The target is an archaeal thioesterase: MLWMTSLDDFNFKVEIPIAWGDMDAFNHVNNTRFFRYFETARIRYFEKVGFIETMEKHSIGPILANISAKFIKPLFYPDIVTVGTRVTSIEPTQFVMEYIIESHSKGIAAIGESKIVVYDYKSSEITTLPDTVRTRIREIDSI

The starting binder is an antibody Fv: VH: QVQLQESGPGLVKPSETLSLTCTVSGFSIDNSEWHWVRQAPGKGLEWLGVILDDEVLGYNTPFTSRLTISVDTSKNQFSLKLSSVTAADTAVYYCARYNSKDNDHWGQGTLVTVSS VL: EIVLTQSPDFQSVTPKEKVTITCRASQSVGKRLHWYQQKPDQSPKLLIKHASTLQSGIPSRFSGSGSGTDFTLTINSLEAEDAATYYCQQTRSSSATFGQGTKLEIK

The two are predicted to dock like this:
């Protein structure tokens, strides 16, 4: 939820220019594109903490179990959004991430949350988050 | 410096609507949260609802059927209406501002008594 | 609904002593737990946001810790001016609820 949260509470941020094609026939960014902005930030975060590397080398990677958003303000082209993402809780086989989208022109436009399950794609089983990734997450998000 | 002041009737009859206004020293789109919080005499704090800048975001669950908050940016005001009041709604009502780049700011509070 | 239970409800304390107040959430709130101070006949004041971040101008004798369900506010060396009621608040759910409060008095 948005209460007492701002972009400054996130240590990891990416900037994403809004594309013209992100707008729909009602002349604002379609709500499904907000989830794409979350995804862009999440993937960049996974690269930073080495989770993409573990997927590539060991077939241990994420499954998105759920994701939700609260849409606060519409977005329009042209604009740039800054998307913050962070891990807020870690369990052995899953973790929770939060997201915030702040428009450079409109302020906070959306918040979101997702649950990520750690999965071994070779064995088709849920598995534990590698210790190296867990440590890097704890360092970035001070948890 | 941000300043907030609650105003409205101090006495409301049961079953009527409690109506309060918070006047702020200035409204801008700066990611400020504007909150309503109340405190029954001798009791703890109870959160009522929140506005982010000029958008109402939500209400405390028990109040969703009776509570409306609204904002008028041209008047630098945000308002609370609580319908169908009873003696249990007697409280000091506070408005407050939260912004991540500043300390919190509160109005001084206004007592509203629900009595016939 | 997330319920916050504070402990103790009331404590009479000697100046210079260390005071510990706890807040337990009925389900995880992550780090979205905040502490307020309310002195008699005054409006509340935010002391600590996000479990451990001390607000500007708040004395360093105040500190907070915890995550998930168990949180602690500590006053390392109590001053007479710290006599107040202290509230925890969670902002993880859509209903940003407060704990019932902990009243500190000076012996």
């Amino acid at each position: 939820m948005l209460w007492m949260t701002s972009l400054d509470d996130f240590n990891f941020k990416v900037e994403i220019p809004i594309a013209w094609g992100d707008m729909d026939a009602f002349n604002h960014v379609n709500n499904t594109r907000f989830f794409r902005y979350f995804e862009t930030a999440r993937i960049r975060y996974f690269e930073k903490v080495g989770f993409i590397e573990t997927m590539e080398k060991h077939s241990i990677g994420p499954i998105l179990a759920n994701i939700s958003a609260k849409f606060i303000k519409p977005l329009f082209y042209p604009d740039i959004v800054t998307v913050g993402t962070r891990v807020t809780s870690i369990e052995p086989t899953q973790f929770v991430m939060e997201y915030i989208i702040e428009s450079h022109s409109k302020g906070i436009a959306a918040i979101g949350e997702s649950k990520i399950v750690v999965y071994d794609y070779k064995s088709s089983e849920i598995t534990t988050l590698p210790d190296t990734v867990r440590t890097r997450i704890r360092e970035i998000d001070s948890i | 410096q941000v300043q907030l002041q609650e105003s409205g009737p101090g006495l409301v009859k049961p079953s009527e609507t409690l109506s309060l206004t918070c006047t702020v020293s200035g409204f801008s789109i700066d990611n400020s949260e504007w909150h309503w919080v109340r405190q029954a005499p001798g009791k703890g704090l109870e959160w009522l609802g929140v506005i982010l800048d000029d958008e109402v975001l939500g209400y405390n669950t028990p109040f969703t059927s009776r509570l409306t908050i609204s904002v008028d940016t041209s008047k630098n005001q945000f308002s609370l209406k609580l319908s169908s009041v009873t003696a249990a709604d007697t409280a000091v009502y506070y408005c407050a501002r939260y912004n991540s780049k500043d300390n919190d700011h509160w109005g001084q509070g206004t007592l509203v008594t629900v009595s016939s | 609904e997330i319920v916050l239970t504070q402990s103790p409800d009331f404590q009479s304390v000697t100046p210079k002593e260390k005071v510990t107040i706890t807040c337990r959430a009925s389900q995880s709130v992550g780090k979205r737990l905040h502490w307020y101070q309310q002195k008699p006949d005054q409006s509340p004041k935010l002391l600590i946001k996000h479990a451990s971040t001390l607000q500007s101008g708040i004395p360093s004798r105040f500190s907070g810790s915890g995550s998930g369900t168990d949180f602690t506010l500590t006053i390392n060396s109590l001053e007479a001016e710290d006599a107040a009621t202290y509230y925890c608040q969670q902002t993880r759910s859509s209903s940003a609820t407060f704990g019932q409060g902990t009243k500190l008095e000076i012996k």

The site centres on the target's N-terminal loop, where Leu2, Trp3 and Met4 offer hydrophobic side chains. Nearby lie its Ile72 and Ile108, along with charged residues such as Lys73 and Glu102. Numbering is sequential along each chain, and residues not assigned to an antibody chain are the target's.

All structures and mutation effects here are computed predictions, not measurements. Each variant is built on, and compared with, the best design so far, called the incumbent.

Problem. Heavy-chain Glu33 touches Trp3 and Met4, heavy-chain Glu55 grazes Ile72, and light-chain Ser94 grazes Met1 and Trp3. What comes of heavy-chain Glu33 to Tyr and Glu55 to Val, with light-chain Ser94 to Arg?

Solution. The variant ranks higher and becomes the incumbent. The tyrosine lies against Leu2, Trp3 and Thr5 and hydrogen-bonds to the loop's backbone, the valine meets Ile72, and the arginine finds no stable partner. These largely hydrophobic surfaces probably prefer the new side chains to carboxylates.

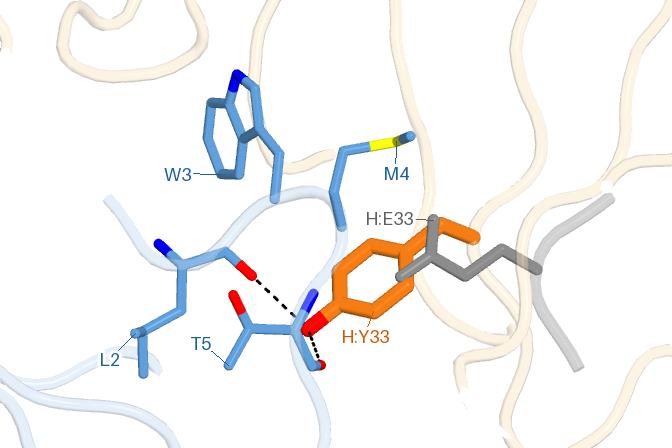
Heavy-chain Glu33 to Tyr beside Leu2, Trp3 and Thr5, with the old side chain gray, the new orange and the target blue. In every panel, a dashed line is a polar contact in that particular model; a bond that most other predictions lack is treated as absent in the text.

Problem. Heavy-chain Asn31 hydrogen-bonds to Lys73 and Ile108, heavy-chain Tyr98 to Met4, and light-chain Arg92 pairs with Glu113. How do heavy-chain Asn31 to Ser and Tyr98 to Ile fare with light-chain Arg92 to Lys?

Solution. They come out behind in the prediction. The serine keeps Lys73 and the isoleucine still touches Met4, but the backbone hydrogen bonds and the Glu113 salt bridge vanish, which may explain the decline.

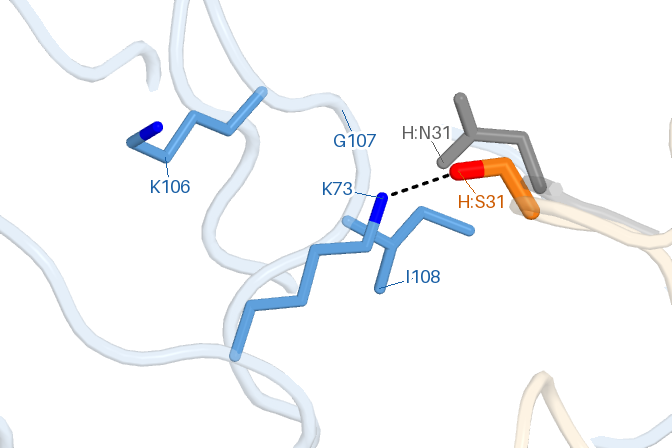
Heavy-chain Asn31 to Ser near Lys73 and Ile108.

Problem. Heavy-chain Leu52 rests on Ile72 and Ile108, heavy-chain Tyr98 on Met4, and light-chain Arg32 bonds to Met1 and Glu98. What about heavy-chain Leu52 to Phe and Tyr98 to Phe, with light-chain Arg32 to Lys?

Solution. The variant ranks far lower. No reliable pose emerges, so contacts cannot explain why these seemingly conservative mutations cost so much.

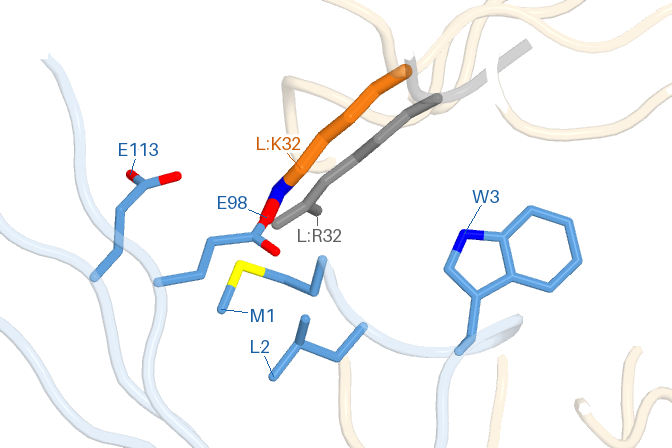
Light-chain Arg32 to Lys near Met1 and Glu98.

Problem. Heavy-chain Tyr33 grips the N-terminal loop and heavy-chain Val55 touches Ile72; light-chain Arg32 pairs with Glu98, while light-chain Arg94 is free. What follows from heavy-chain Tyr33 to Phe and Val55 to Tyr, plus light-chain Arg32 to Met and Arg94 to Tyr?

Solution. This set underperforms badly in silico. The antibody cannot be placed with confidence, and no single mutation can be blamed.

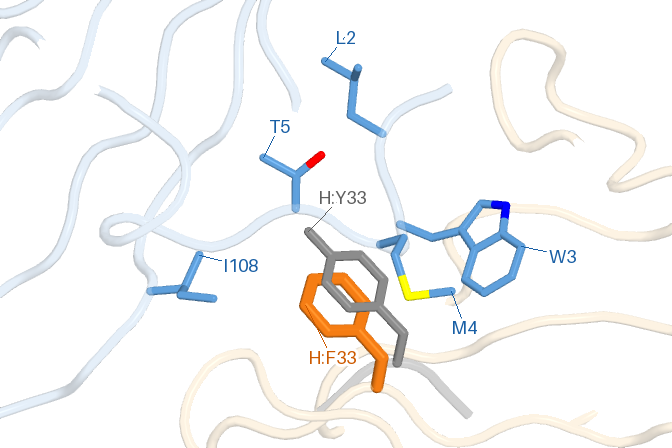
Heavy-chain Tyr33 to Phe near Leu2, Trp3 and Thr5.

Problem. Starting from those same contacts, what if heavy-chain Tyr33 to Phe accompanies light-chain Arg32 to Tyr and Arg94 to Ser?

Solution. The prediction is about level, and the incumbent stays. The phenylalanine loses the backbone hydrogen bonds but contacts Leu2, Trp3 and Ile108. The new tyrosine lies against Arg86 and Thr88 and hydrogen-bonds to Arg86 and Glu98. Gains may offset losses, or the heavy-chain hydroxyl may be dispensable.

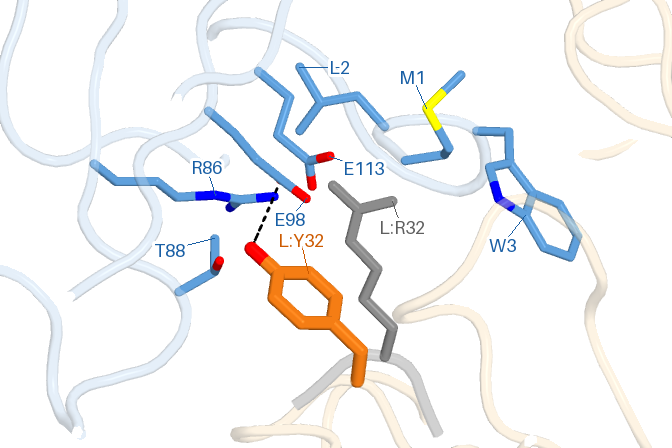
Light-chain Arg32 to Tyr near Arg86, Thr88 and Glu98.

Problem. Heavy-chain Leu52 covers Ile72 and Ile108, heavy-chain Leu57 meets Ile111, and light-chain Arg94 lacks a partner. Where do heavy-chain Leu52 to Asn and Leu57 to Asn lead, with light-chain Arg94 to Phe?

Solution. The variant falls far behind in the prediction, with no dependable pose. Polar amides plausibly make poor partners for the target's isoleucines.

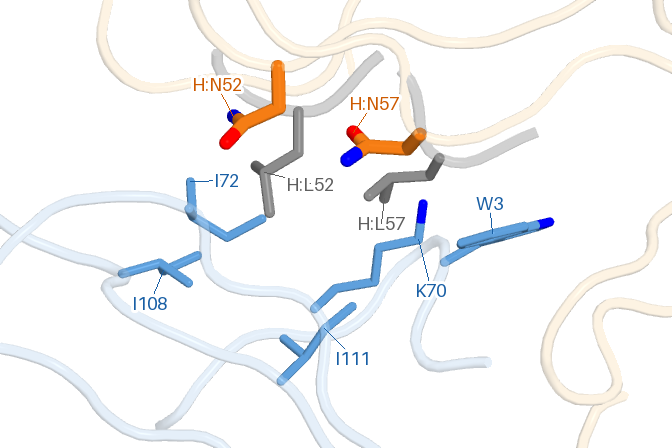
Heavy-chain Leu52 to Asn and Leu57 to Asn, overlaid on the earlier pose near Ile72, Ile108 and Ile111.

Problem. Heavy-chain Leu57 touches Ile111, light-chain Arg32 holds Met1 and Glu98, and light-chain Ser93 brushes Trp3. What happens with heavy-chain Leu57 to Tyr, plus light-chain Arg32 to Met and Ser93 to Asp?

Solution. The modelled interface deteriorates sharply. In a shifted pose, the tyrosine only grazes Trp3, the methionine meets Asp9 and the aspartate has no partner. Losing both the Ile111 packing and the Glu98 salt bridge may unseat the antibody.

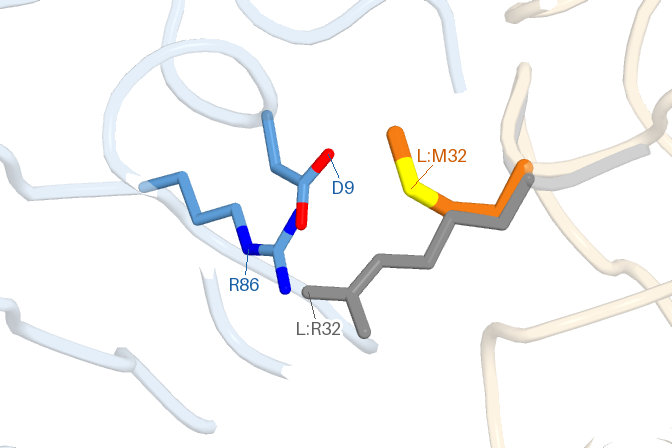
Light-chain Arg32 to Met near Asp9 and Arg86, with the old binder overlaid on the new pose.

Problem. Heavy-chain Asn31 hydrogen-bonds to Lys73 and Ile108, heavy-chain Asp104 makes no lasting contact, and light-chain Arg32 holds Met1 and Glu98. How about heavy-chain Asn31 to Asp and Asp104 to Leu, with light-chain Arg32 to Tyr?

Solution. The modelled interface improves, and all three are carried forward. The aspartate forms a salt bridge with Lys73, the leucine reaches Met4, and the tyrosine covers Met1, Arg86 and Thr88. Trp3 also gains framework contacts in both chains. Better charge pairing and hydrophobic burial probably share the credit.

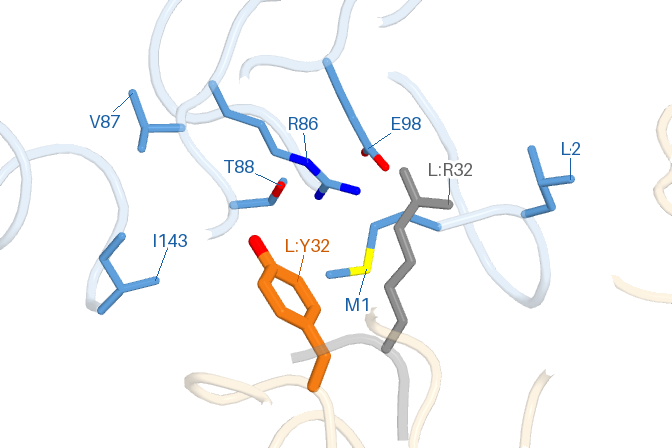
Light-chain Arg32 to Tyr near Met1, Arg86 and Thr88.

Problem. Heavy-chain Asp31 pairs with Lys73, and light-chain Arg92 touches Met1 and Ser89; heavy-chain Gly58 and light-chain Ser95 are unengaged. What results from heavy-chain Asp31 to Asn and Gly58 to Ser, plus light-chain Arg92 to Ser and Ser95 to Thr?

Solution. The variant ranks lower. The Lys73 salt bridge becomes a hydrogen bond, light-chain Ser92 misses Ser89, and Trp3 loses its recently gained contacts. Any of these could contribute.

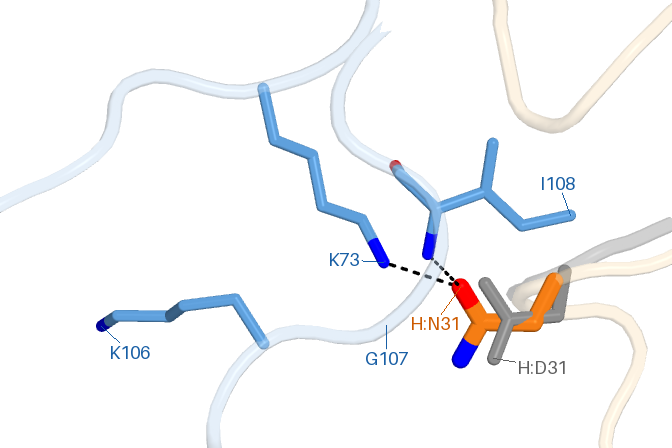
Heavy-chain Asp31 to Asn near Lys73, Gly107 and Ile108.

Problem. Heavy-chain Asp31 and Asp53 both pair with Lys73, heavy-chain Val50 touches Leu2, and light-chain Gln89 touches Trp3. What of heavy-chain Asp31 to Glu, Val50 to Trp and Asp53 to Val, with light-chain Gln89 to Leu?

Solution. In silico, this underperforms severely. There is no trustworthy pose, so crowding of Leu2 by the bulky tryptophan is only a guess.

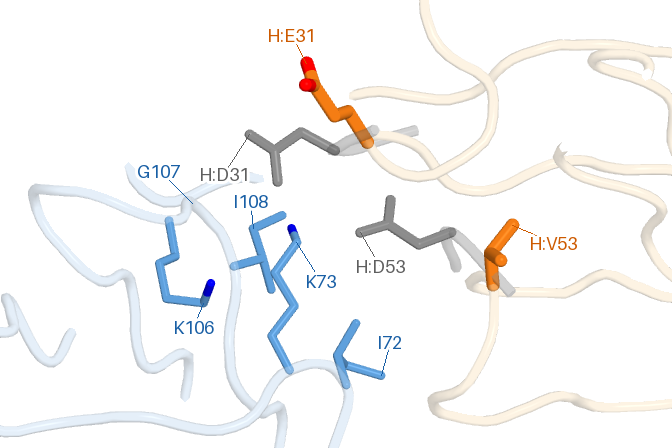
Heavy-chain Asp31 to Glu and Asp53 to Val, overlaid on the earlier pose near Ile72 and Lys73.

Problem. Heavy-chain Asp31 holds Lys73, heavy-chain Tyr33 covers Leu2 and Thr5, heavy-chain Val56 brushes Lys70, and heavy-chain Leu57 meets Leu2, Lys70 and Ile111. How do heavy-chain Asp31 to Trp, Tyr33 to Asn, Val56 to Asp and Leu57 to Gln fare?

Solution. They rank much lower, leaving the pose uncertain. Giving up a salt bridge and hydrophobic packing together is a likely cause.

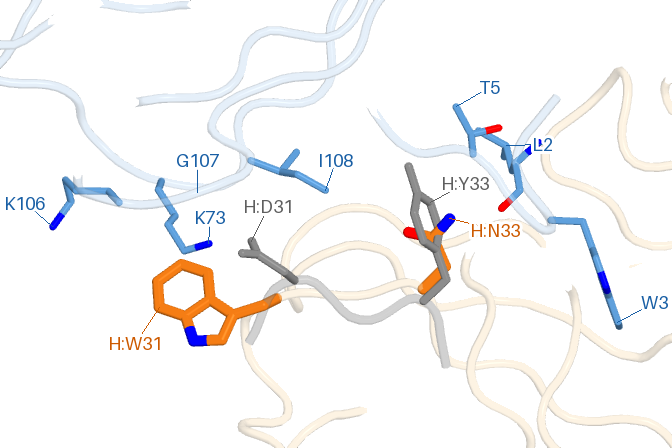
Heavy-chain Asp31 to Trp and Tyr33 to Asn, overlaid on the earlier pose near Leu2, Thr5 and Lys73.

Problem. Heavy-chain Ser100 skims Ser6, while heavy-chain Ile29 and light-chain Gly30 have no stable partners. What do heavy-chain Ile29 to Asp and Ser100 to Lys do alongside light-chain Gly30 to Asn?

Solution. The variant outperforms the incumbent in silico and replaces it. The lysine forms salt bridges with Asp8 and Glu102, and the asparagine hydrogen-bonds to the Thr88 backbone and touches Ile143. The new aspartate stays unengaged. Longer side chains seem to widen the interface.

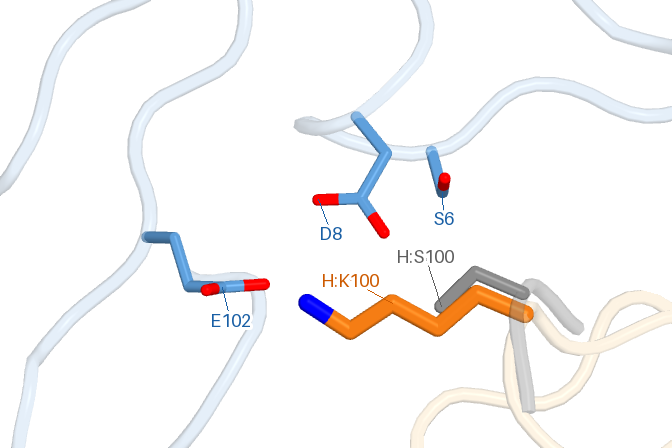
Heavy-chain Ser100 to Lys near Ser6, Asp8 and Glu102.

Problem. Heavy-chain Asp31 bonds to Lys73 and Ile108, light-chain Tyr32 rests on Thr88, and light-chain Thr91 on Trp3. What follows from heavy-chain Asp31 to Leu, plus light-chain Tyr32 to His and Thr91 to Leu?

Solution. The prediction puts the variant far behind, without a credible pose. Leucine cannot form a salt bridge, and extra bulk might crowd Trp3, but the cause is unresolved.

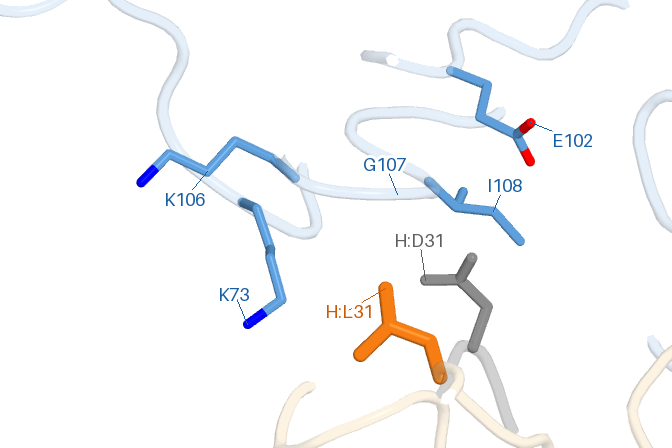
Heavy-chain Asp31 to Leu near Lys73 and Ile108.

Problem. Heavy-chain Leu52 covers Ile72 and Ile108, heavy-chain Tyr98 covers Met4 and Thr5, and heavy-chain Lys100 pairs with Asp8 and Glu102. What about heavy-chain Leu52 to Phe, Tyr98 to Trp and Lys100 to Arg?

Solution. The modelled interface deteriorates greatly. All those contacts survive, so they explain little. Some packing on Leu2 and Trp3 disappears elsewhere, suggesting that larger side chains disturb the loop's fit.

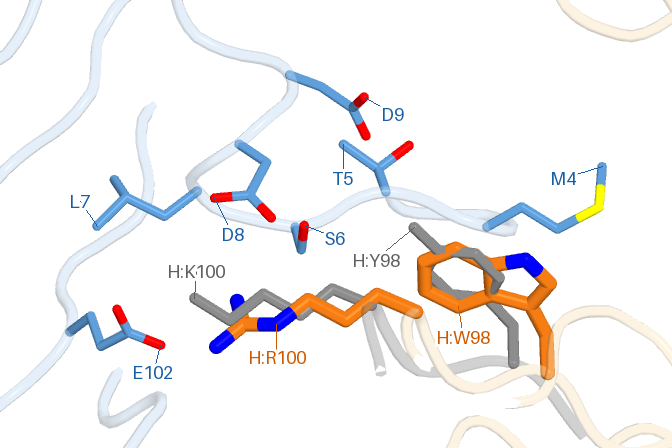
Heavy-chain Tyr98 to Trp and Lys100 to Arg near Met4, Thr5, Asp8 and Glu102.

Problem. Heavy-chain Asp53 pairs with Lys73 and light-chain Ala96 touches Trp3; heavy-chain Trp34 and light-chain Ser95 lack target partners. Where do heavy-chain Trp34 to Asn and Asp53 to Asn lead, with light-chain Ser95 to Gln and Ala96 to Gly?

Solution. The variant comes out ahead in the prediction and becomes the incumbent. The new residues touch the target lightly at most, and although heavy-chain Trp47 gains Leu2, salt bridges are lost, including that of heavy-chain Lys100 to Asp8. The contacts do not explain this gain.

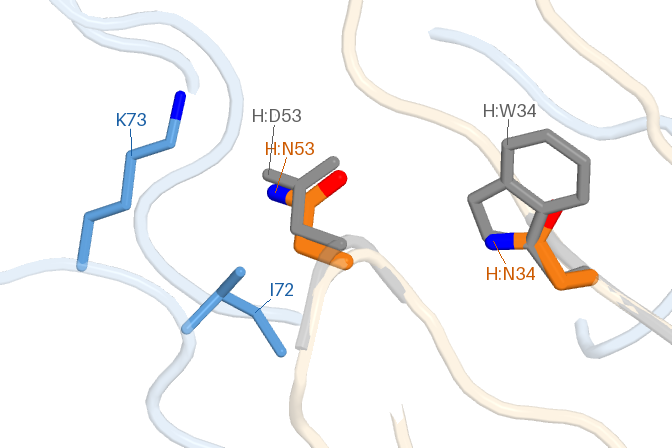
Heavy-chain Asp53 to Asn and Trp34 to Asn, shown with Ile72 and Lys73.

Problem. Heavy-chain Asp31 holds Lys73 and Ile108, heavy-chain Tyr98 covers Met4 and Thr5, light-chain Tyr32 meets Thr88, and light-chain Arg94 grazes Leu2. What comes of heavy-chain Asp31 to Gly and Tyr98 to Leu, plus light-chain Tyr32 to Phe and Arg94 to Glu?

Solution. The set ranks far lower. The phenylalanine keeps Thr88 and the glutamate meets Met1, but the glycine only skims Ile108 and the leucine misses Thr5. Those losses may matter even though heavy-chain Asp30 takes over Lys73.

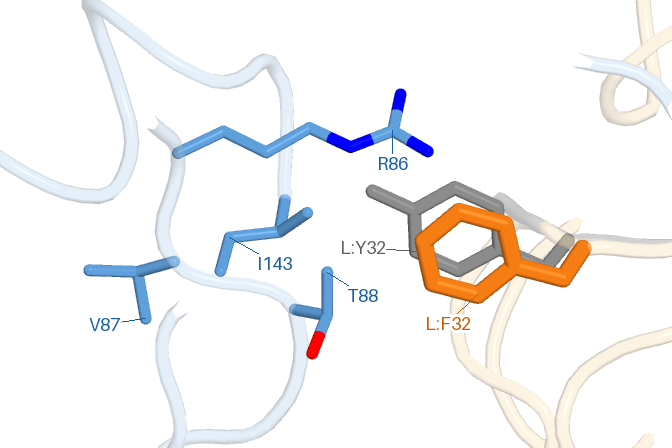
Light-chain Tyr32 to Phe near Arg86 and Thr88.

Problem. Heavy-chain Val56 brushes Lys70, heavy-chain Leu57 meets Leu2, Lys70 and Ile111, and light-chain Tyr32 rests on Thr88. How do heavy-chain Val56 to Tyr and Leu57 to Met fare with light-chain Tyr32 to Leu?

Solution. They underperform heavily in silico. The new tyrosine makes a backbone hydrogen bond to Lys70, but the methionine trades Leu2 for Ile72 and the new leucine merely grazes Arg86. Poorer packing on Leu2 and Thr88 may be responsible.

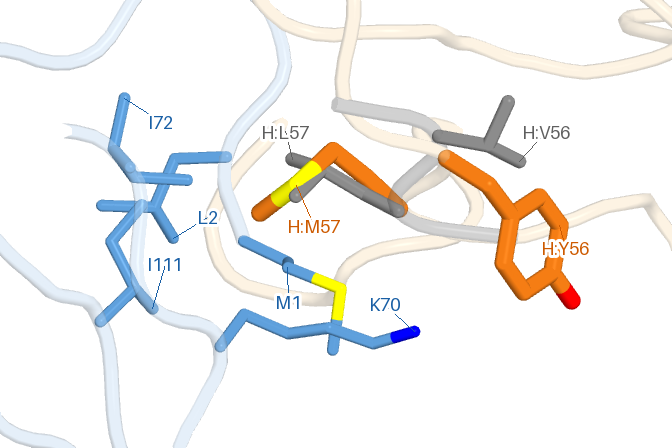
Heavy-chain Val56 to Tyr and Leu57 to Met near Leu2, Lys70 and Ile111.

The overall best is the incumbent established by the variant containing heavy-chain Trp34 to Asn, and it ranks far higher than the start: VH: QVQLQESGPGLVKPSETLSLTCTVSGFSDDDSYNHWVRQAPGKGLEWLGVILNDVVLGYNTPFTSRLTISVDTSKNQFSLKLSSVTAADTAVYYCARYNKKDNLHWGQGTLVTVSS VL: EIVLTQSPDFQSVTPKEKVTITCRASQSVNKYLHWYQQKPDQSPKLLIKHASTLQSGIPSRFSGSGSGTDFTLTINSLEAEDAATYYCQQTRSRQGTFGQGTKLEIK

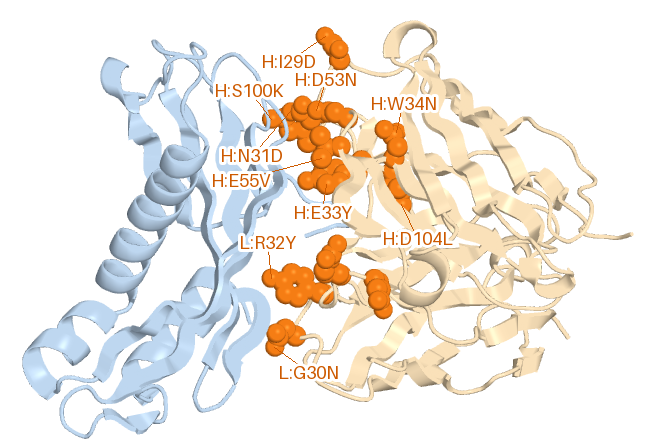
The final complex, with the target pale blue, the binder pale orange and side chains that differ from the start as orange spheres.

The predictions favor a close enclosure of the target's N-terminal loop. Heavy-chain Val37 and Trp47 and light-chain Gln89 and Thr91 surround Trp3, while heavy-chain Tyr98 and Leu104 cover Met4. Aliphatic side chains at heavy-chain positions 50, 52, 55 and 57 suit Leu2 and the isoleucine patch, and an aromatic ring suits heavy-chain position 33.

Around this core, they favor heavy-chain Asp31 facing Lys73, heavy-chain Lys100 facing Glu102, and light-chain Asn30 and Tyr32 beside Thr88. They disfavor polar or bulkier replacements in the hydrophobic core and the removal of heavy-chain Asp31, although not every salt bridge needs keeping. Because the mutations always come in groups, each single-position preference remains an inference.